# Fitting a helical minibinder to the strands of LptE

A glutamate on a β-strand of the LPS-assembly lipoprotein LptE, from Gallaecimonas, places a negative charge where tyrosine and arginine side chains of a 68-residue minibinder converge.

Target sequence: MRWLLLSLTLLASGCGFHLKGSYEMPQAYKQVNLTSFDHYARITKLVSQSLTVSGVALGQGPEVHIVSDRLDRQTLSLFSTGQVAEYELVYTLNWQLILPEQEPEQHVIEVRRDYQDDPARTLAKDRERDLLLEEMRKEAADRLVRQLAQG

Starting binder: SSEIERRMIILKRLKKRIKTILKILQKMYKESSSPEEKERIKRLMRRLIKQYRKLRRMFRRLERRYNQ

In silico complex, binder last:
Amino acid sequence: MRWLLLSLTLLASGCGFHLKGSYEMPQAYKQVNLTSFDHYARITKLVSQSLTVSGVALGQGPEVHIVSDRLDRQTLSLFSTGQVAEYELVYTLNWQLILPEQEPEQHVIEVRRDYQDDPARTLAKDRERDLLLEEMRKEAADRLVRQLAQG
Amino acid sequence: SSEIERRMIILKRLKKRIKTILKILQKMYKESSSPEEKERIKRLMRRLIKQYRKLRRMFRRLERRYNQ
């Protein structure tokens, strides 16, 4: 009897899975002023979307400024021919939190993925790389919102 | 955690230095017309890539500890 009640309590507690990826926005950040080095950049749109999905209004408020982004790649291995076989891809997002009468807070987000190249399938690998970059941008945007929620 | 941060900074700097050297070597490899020179450059690139991967492994171990 008691083990059944304990088991049922644990199952009810398990309903918190939705909270693992969720967080409450501090009152100060329920509305932010999103600015960017390029308001048409893909990262700017993805950050805007991530903020909106998280319940953050865009308007007057603390400034969230997207400073820059870049994708770097570093060779991880070579084929015997000297062609590159693997890359490390590093997507870097630099952003600032700017509060009135305070120095801008600098933030850096790095998202890393390994990428296997295939010189025999250039078009397919180009498409795969584009999809991967989009996934990396979305992760960076989500991490920005998470960092904002933490303070 | 201050010691972990310091080690991560040092590893990041070393990784960056290797990345810079590899960019130079890749350019030299592409511009060389000598098969013997290309082979020497390729061997050096392989040694530096191996060192980069070792530093990356060390960095990732420290990063996991830092985030705990």

That glutamate is target E88. Every target residue discussed here is numbered 70 or above, and lower numbers belong to the binder. All structures and effects on binding are computed predictions, untested by experiment. Each variant is compared with the working design, the best one so far.

## Helix 2 and the edges of the site

The replacement N67Q leaves the ranking unchanged. At this end of helix 2, neither asparagine nor the longer glutamine makes lasting contact with the target, and N67 stays.

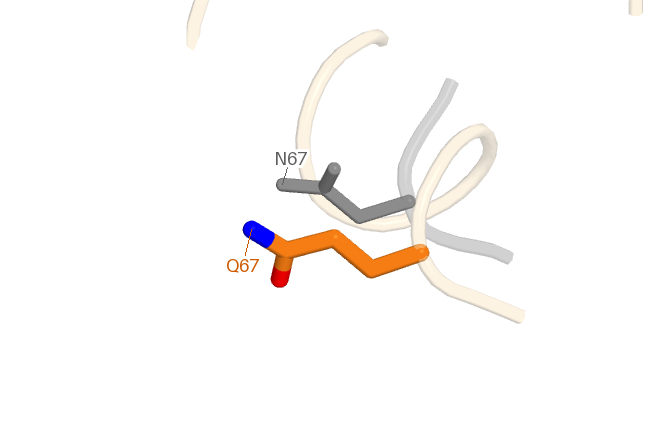
N67Q is shown with the old side chain gray and the new one orange; target residues, blue in close-ups, are too distant to be drawn here. Throughout, dashed lines are the polar contacts of just the one model drawn; some don't hold up in repeat predictions, and the text doesn't count them.

R46Q, also in helix 2, is predicted to be harmless. Arginine hydrogen-bonds to the backbone of target F79, whereas glutamine only grazes L78. That bond appears dispensable, but with nothing gained, R46 remains.

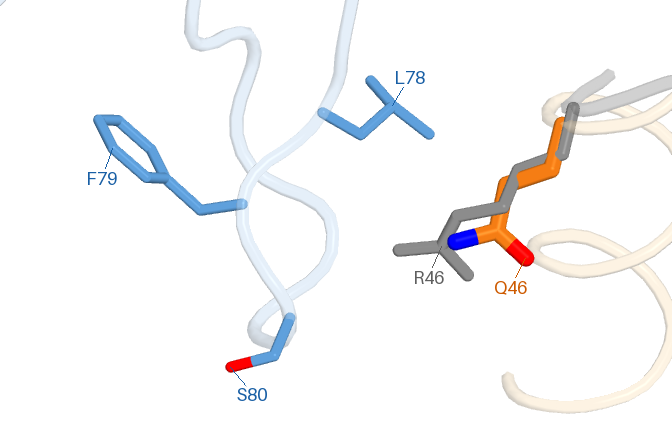
R46Q is shown beside target L78, F79 and S80.

In helix 1, Q26E ranks about level with the working design. Both the amide and the carboxylate hydrogen-bond to target T75, which may explain the tie. Binder R53 also gains a salt bridge with target E86, without evident benefit. The variant is set aside.

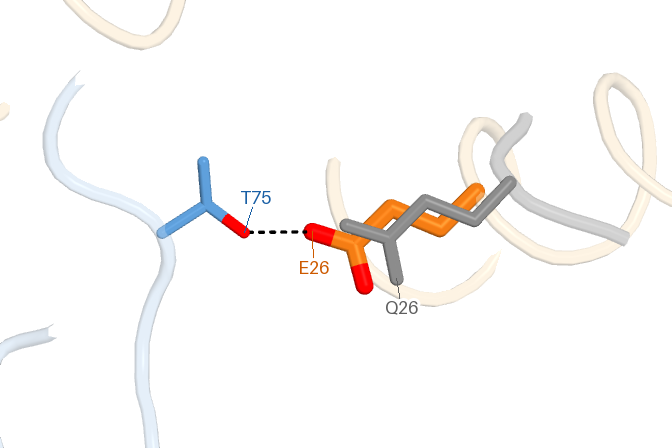
Q26E is shown beside target T75.

R60G makes little difference to the ranking. This helix 2 arginine forms a salt bridge with target E88 but also lies near the positive R112. Glycine removes both attraction and repulsion, which may offset each other, while R53 again pairs with E86. The starting sequence remains the working design.

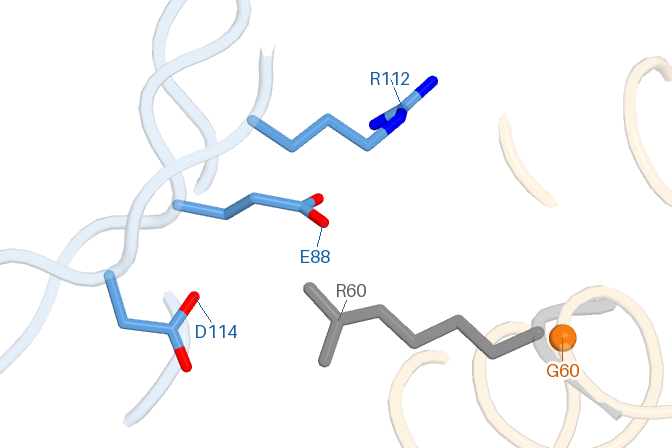
R60G is shown with target E88, R112 and D114.

## The strand surface from L76 to R112

A variant combining K12S, K15M and F59W ranks higher. In helix 1, S12 trades a salt bridge with target E110 for a hydrogen bond, and M15 rests against R112. From helix 2, W59 lies against E110 and R112. Neither K15 nor F59 has a lasting contact, so covering these long target side chains plausibly helps, although no replacement is tested alone.

Elsewhere, Y52 gains a hydrogen bond to R112 and K19 a salt bridge with D72, while E63 loses its bridge to R112 and K16 approaches the like charge of R70. All three replacements enter the working design.

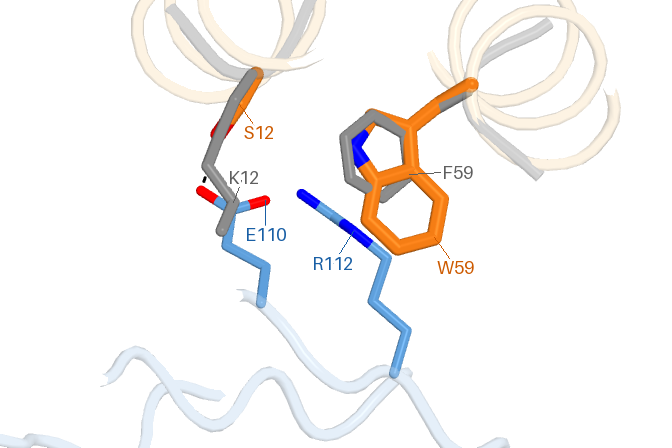
K12S and F59W are shown with target E110 and R112, with the old binder laid onto the new pose.

Together, Q26S, R56D and R60Y are predicted to be very harmful. In the working design, Q26 only brushes the target, but R56 lies against L76 and forms salt bridges with E88 and D114, and R60 now pairs with D114 too. The variant cannot be placed reliably, so its contacts are unknown. Removing both arginines and facing an acidic patch with aspartate is a likely cause. None of these replacements is kept.

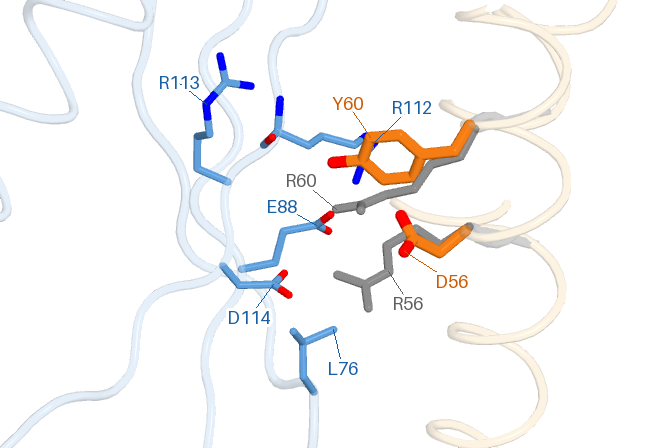
R56D and R60Y are laid onto the earlier design's pose near target L76, E88, R112 and D114.

The variant with M15A, K19M and Y52R ranks far lower and is dropped. It alters the methionine covering target R112, the lysine paired with D72, and the tyrosine that lies across Q74 and L76 while hydrogen-bonding to E88 and R112. No dependable arrangement of the complex emerges. Arginine may be a poor substitute for an aromatic ring beside the positive R112, but the other replacements could share the blame.

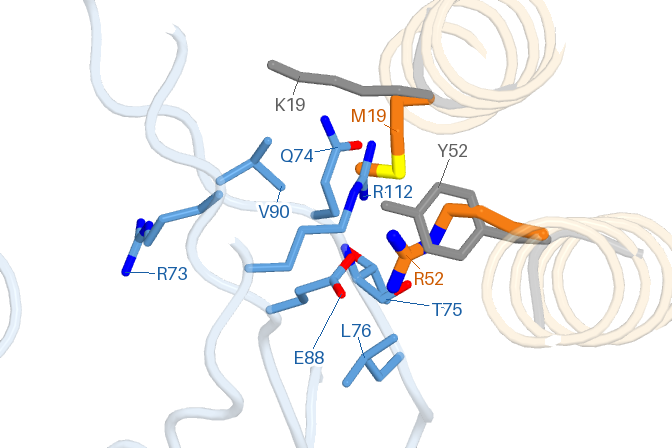
Y52R and K19M are laid onto the earlier design's pose near target Q74, L76, E88 and R112.

Combining S12N, Y52M and N67W is predicted to be harmful. N12 hydrogen-bonds to target R112 as well as E110, and W67 settles against R143, R146 and Q147 on a helix that asparagine only skims. M52, however, retains just the Q74 contact, giving up L76 and the bonds to E88 and R112. Losing the tyrosine's ring and hydroxyl probably outweighs the added contacts, and the working design stands.

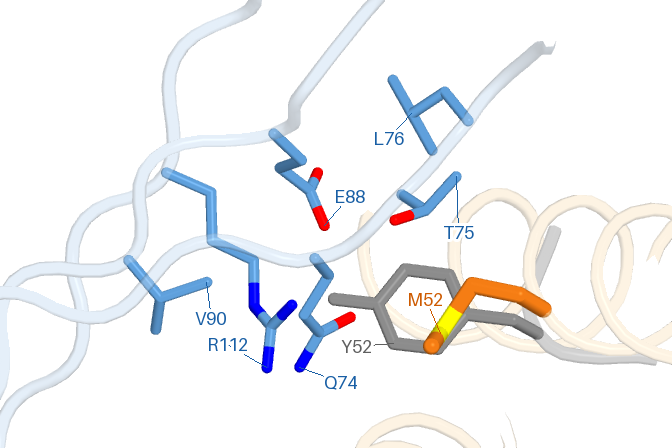
Y52M is shown with target Q74, L76, E88 and R112.

With R46K, I49S and E63F, all in helix 2, the binder ranks far lower. Beforehand, R46 bonds to the backbone of target F79, I49 nestles against T75, L76 and L78, and E63 pairs with R143. The variant's position on the target is too uncertain to assign contacts. A small polar serine may leave the leucines poorly covered, though its effect is not isolated. The variant is discarded.

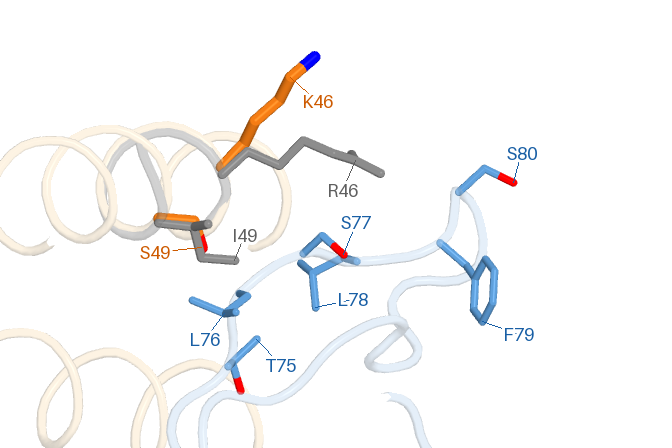
I49S and R46K are laid onto the earlier design's pose along target T75 to S80.

## The polar surface around Q74 and E88

E5R, K19A and E63V together are predicted to be harmless. The binder gives up the hydrogen bond from E5 to target H107, the salt bridges from K19 to D72 and from E63 to R143, and the contact of M15 with R112. A19 still touches Q74. The contacts do not explain why these losses cost so little, and the replacements are not carried forward.

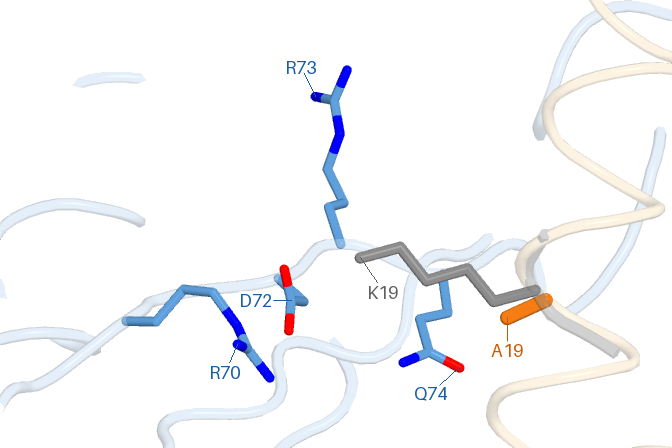
K19A is shown with target R70, D72, R73 and Q74.

K19D alone ranks far higher and joins the working design. Aspartate gives up the salt bridge with target D72, stays against Q74 and hydrogen-bonds to the backbone of T75. Along helix 1, I9 now meets V108, S12 bonds to R112 and K23 bonds to the backbone of R73, while in helix 2, I49 loses touch with L76.

A short carboxylate can accept a hydrogen bond from a strand's backbone NH, which may seat the whole helix better. Alanine cannot, and its variant brings no gain, suggesting that more is involved than removing lysine.

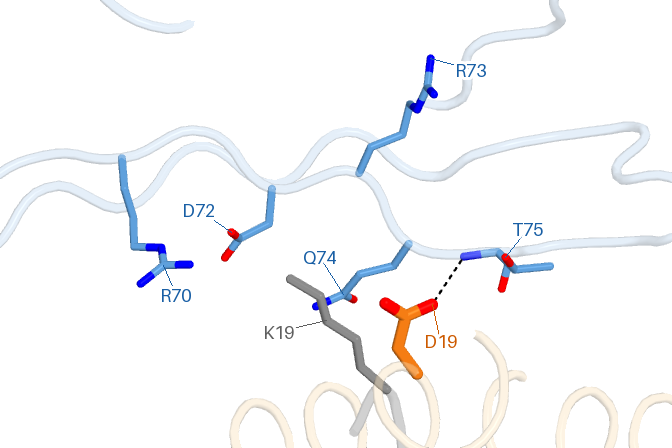
K19D is shown with target D72, R73, Q74 and T75.

R56H is predicted to be strongly harmful. Histidine hydrogen-bonds to target E88 but loses the arginine's salt bridges with E88 and D114 and its packing against L76. A new bond from R60 to the backbone of R112 does not compensate. This single replacement isolates position 56, where the shorter, mostly neutral histidine probably lacks both reach and charge. R56 stays.

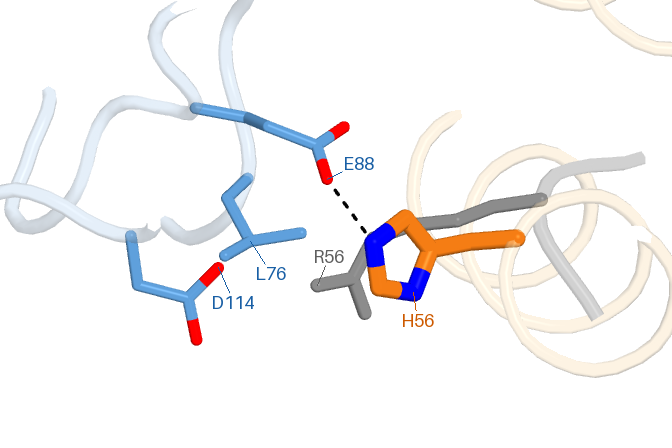
R56H is shown with target L76, E88 and D114.

## L78 and the adjoining loop

A variant carrying K16R, K42F and R53K ranks about the same. R16, like lysine, pairs with target D72 and lies near R70. F42 exchanges a bond to the S80 backbone for packing against L78 and S80, and still touches G82. K53 stays against L76 but loses the bond to its backbone and the salt bridge with E86. Added packing may balance the lost polar contacts, and the working design is unchanged.

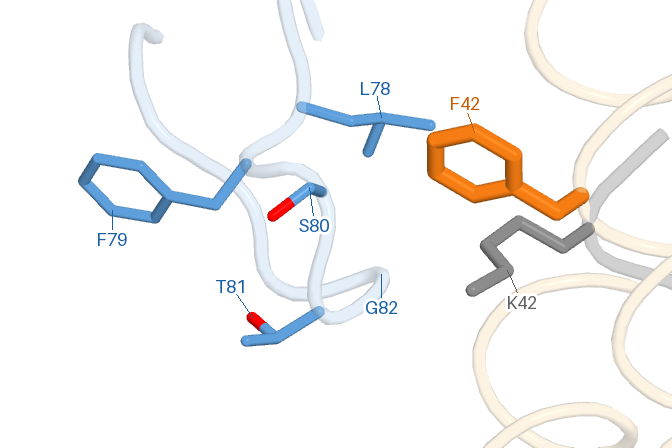
K42F is shown beside target L78 to G82.

Q26L is predicted to be harmless. Leucine trades a hydrogen bond with target T75 for a nonpolar contact with V84, and E5 loses a bond to the V108 backbone. The exchange appears roughly even, so Q26 remains.

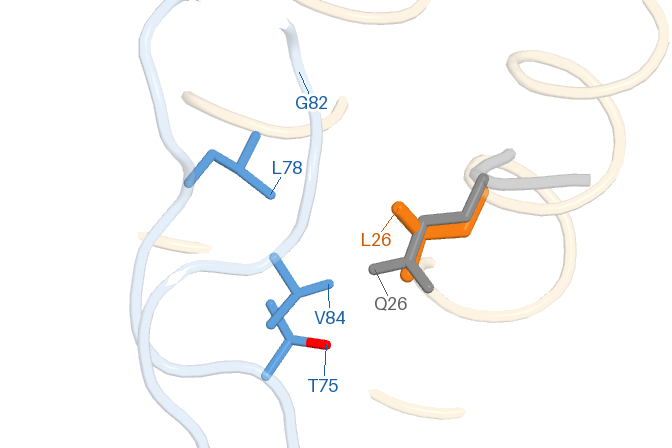
Q26L is shown with target T75, L78, G82 and V84.

Q26E, R46F and Y66F together leave the ranking about where it is. F46 rests on target L78, which arginine only brushes in the working design. The hydrogen bonds from Q26 to T75 and from Y66 to Q147 disappear, as do the contacts of Y29 with G82 and R53 with E86. Covering L78 may compensate, or these contacts may matter little. The variant is not adopted.

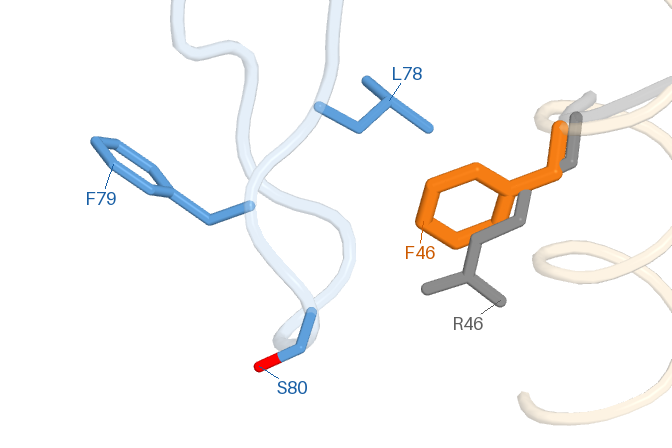
R46F is shown beside target L78, F79 and S80.

K42L ranks level with the working design. Lysine bonds to the backbone of target S80 and lies against G82, whereas leucine only skims those residues and L78. This hold on the loop seems to contribute little, and K42 is retained.

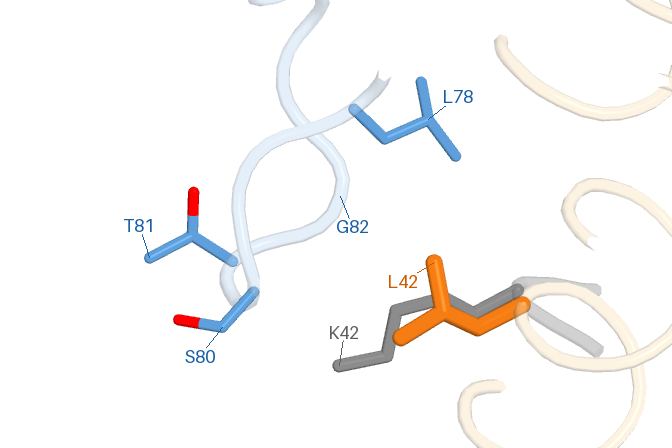
K42L is shown with target L78, S80, T81 and G82.

The combination of L22F, I49V and E63D is predicted to be helpful. Where L22 in helix 1 hardly reaches target T75, the larger F22 covers T75, L78 and V84. The smaller V49 keeps L78 but lets go of T75 and S77, and D63 preserves the salt bridge with R143. R46 gains a bond to the S80 backbone, while Q26 loses its bond to T75 and Y29 its contacts with T81 and G82. The ring plausibly fills this largely nonpolar patch, perhaps with valine making room, but the contributions cannot be separated. All three replacements are kept.

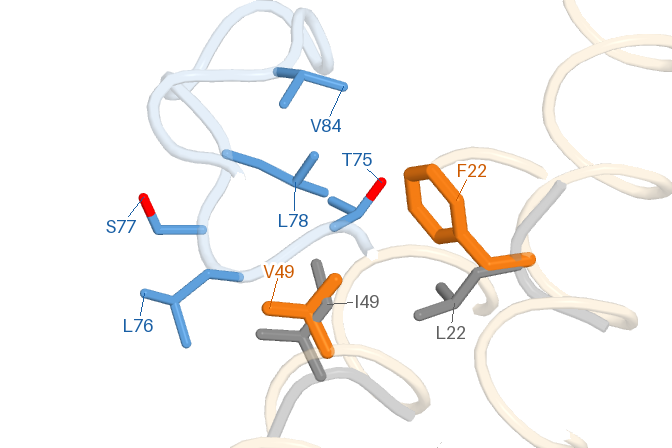
I49V and L22F are shown with target T75, L76, S77, L78 and V84.

## The whole interface

This variant is the best design overall and ranks far higher than the start. It carries K12S, K15M, K19D, L22F, I49V, F59W and E63D.

Final binder: SSEIERRMIILSRLMKRIDTIFKILQKMYKESSSPEEKERIKRLMRRLVKQYRKLRRMWRRLDRRYNQ

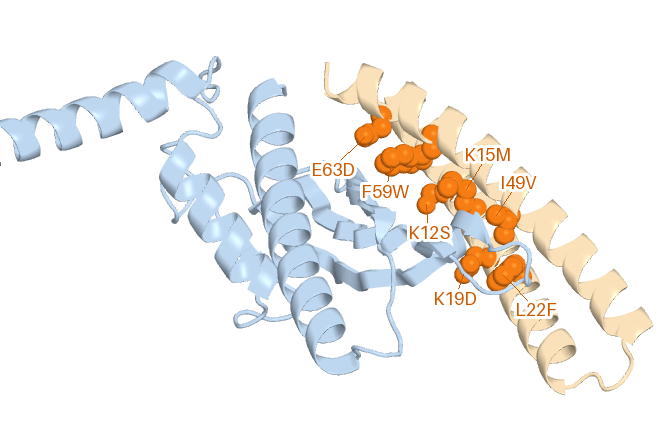
The final complex is shown with the target pale blue, the binder pale orange and the side chains that differ from the start as orange spheres.

The predictions most clearly favor aspartate at binder position 19, bonded to the backbone of target T75, and a long, positive arginine at 56, spanning target E88 and D114. Each is supported by a single replacement.

Evidence from combined replacements favors tyrosine at 52, with its ring against Q74 and L76 and its hydroxyl near E88 and R112. It also favors a small polar serine at 12 with bulky methionine at 15 and tryptophan at 59 around E110 and R112, and an aromatic residue at 22 with a compact hydrophobic one at 49 over L78.

Positions 26, 42, 46, 60 and 67 each tolerate at least one replacement with little predicted effect. The changes to avoid, by these predictions, are shortening R56 or removing its positive charge and, less certainly, replacing Y52 or making position 49 small and polar.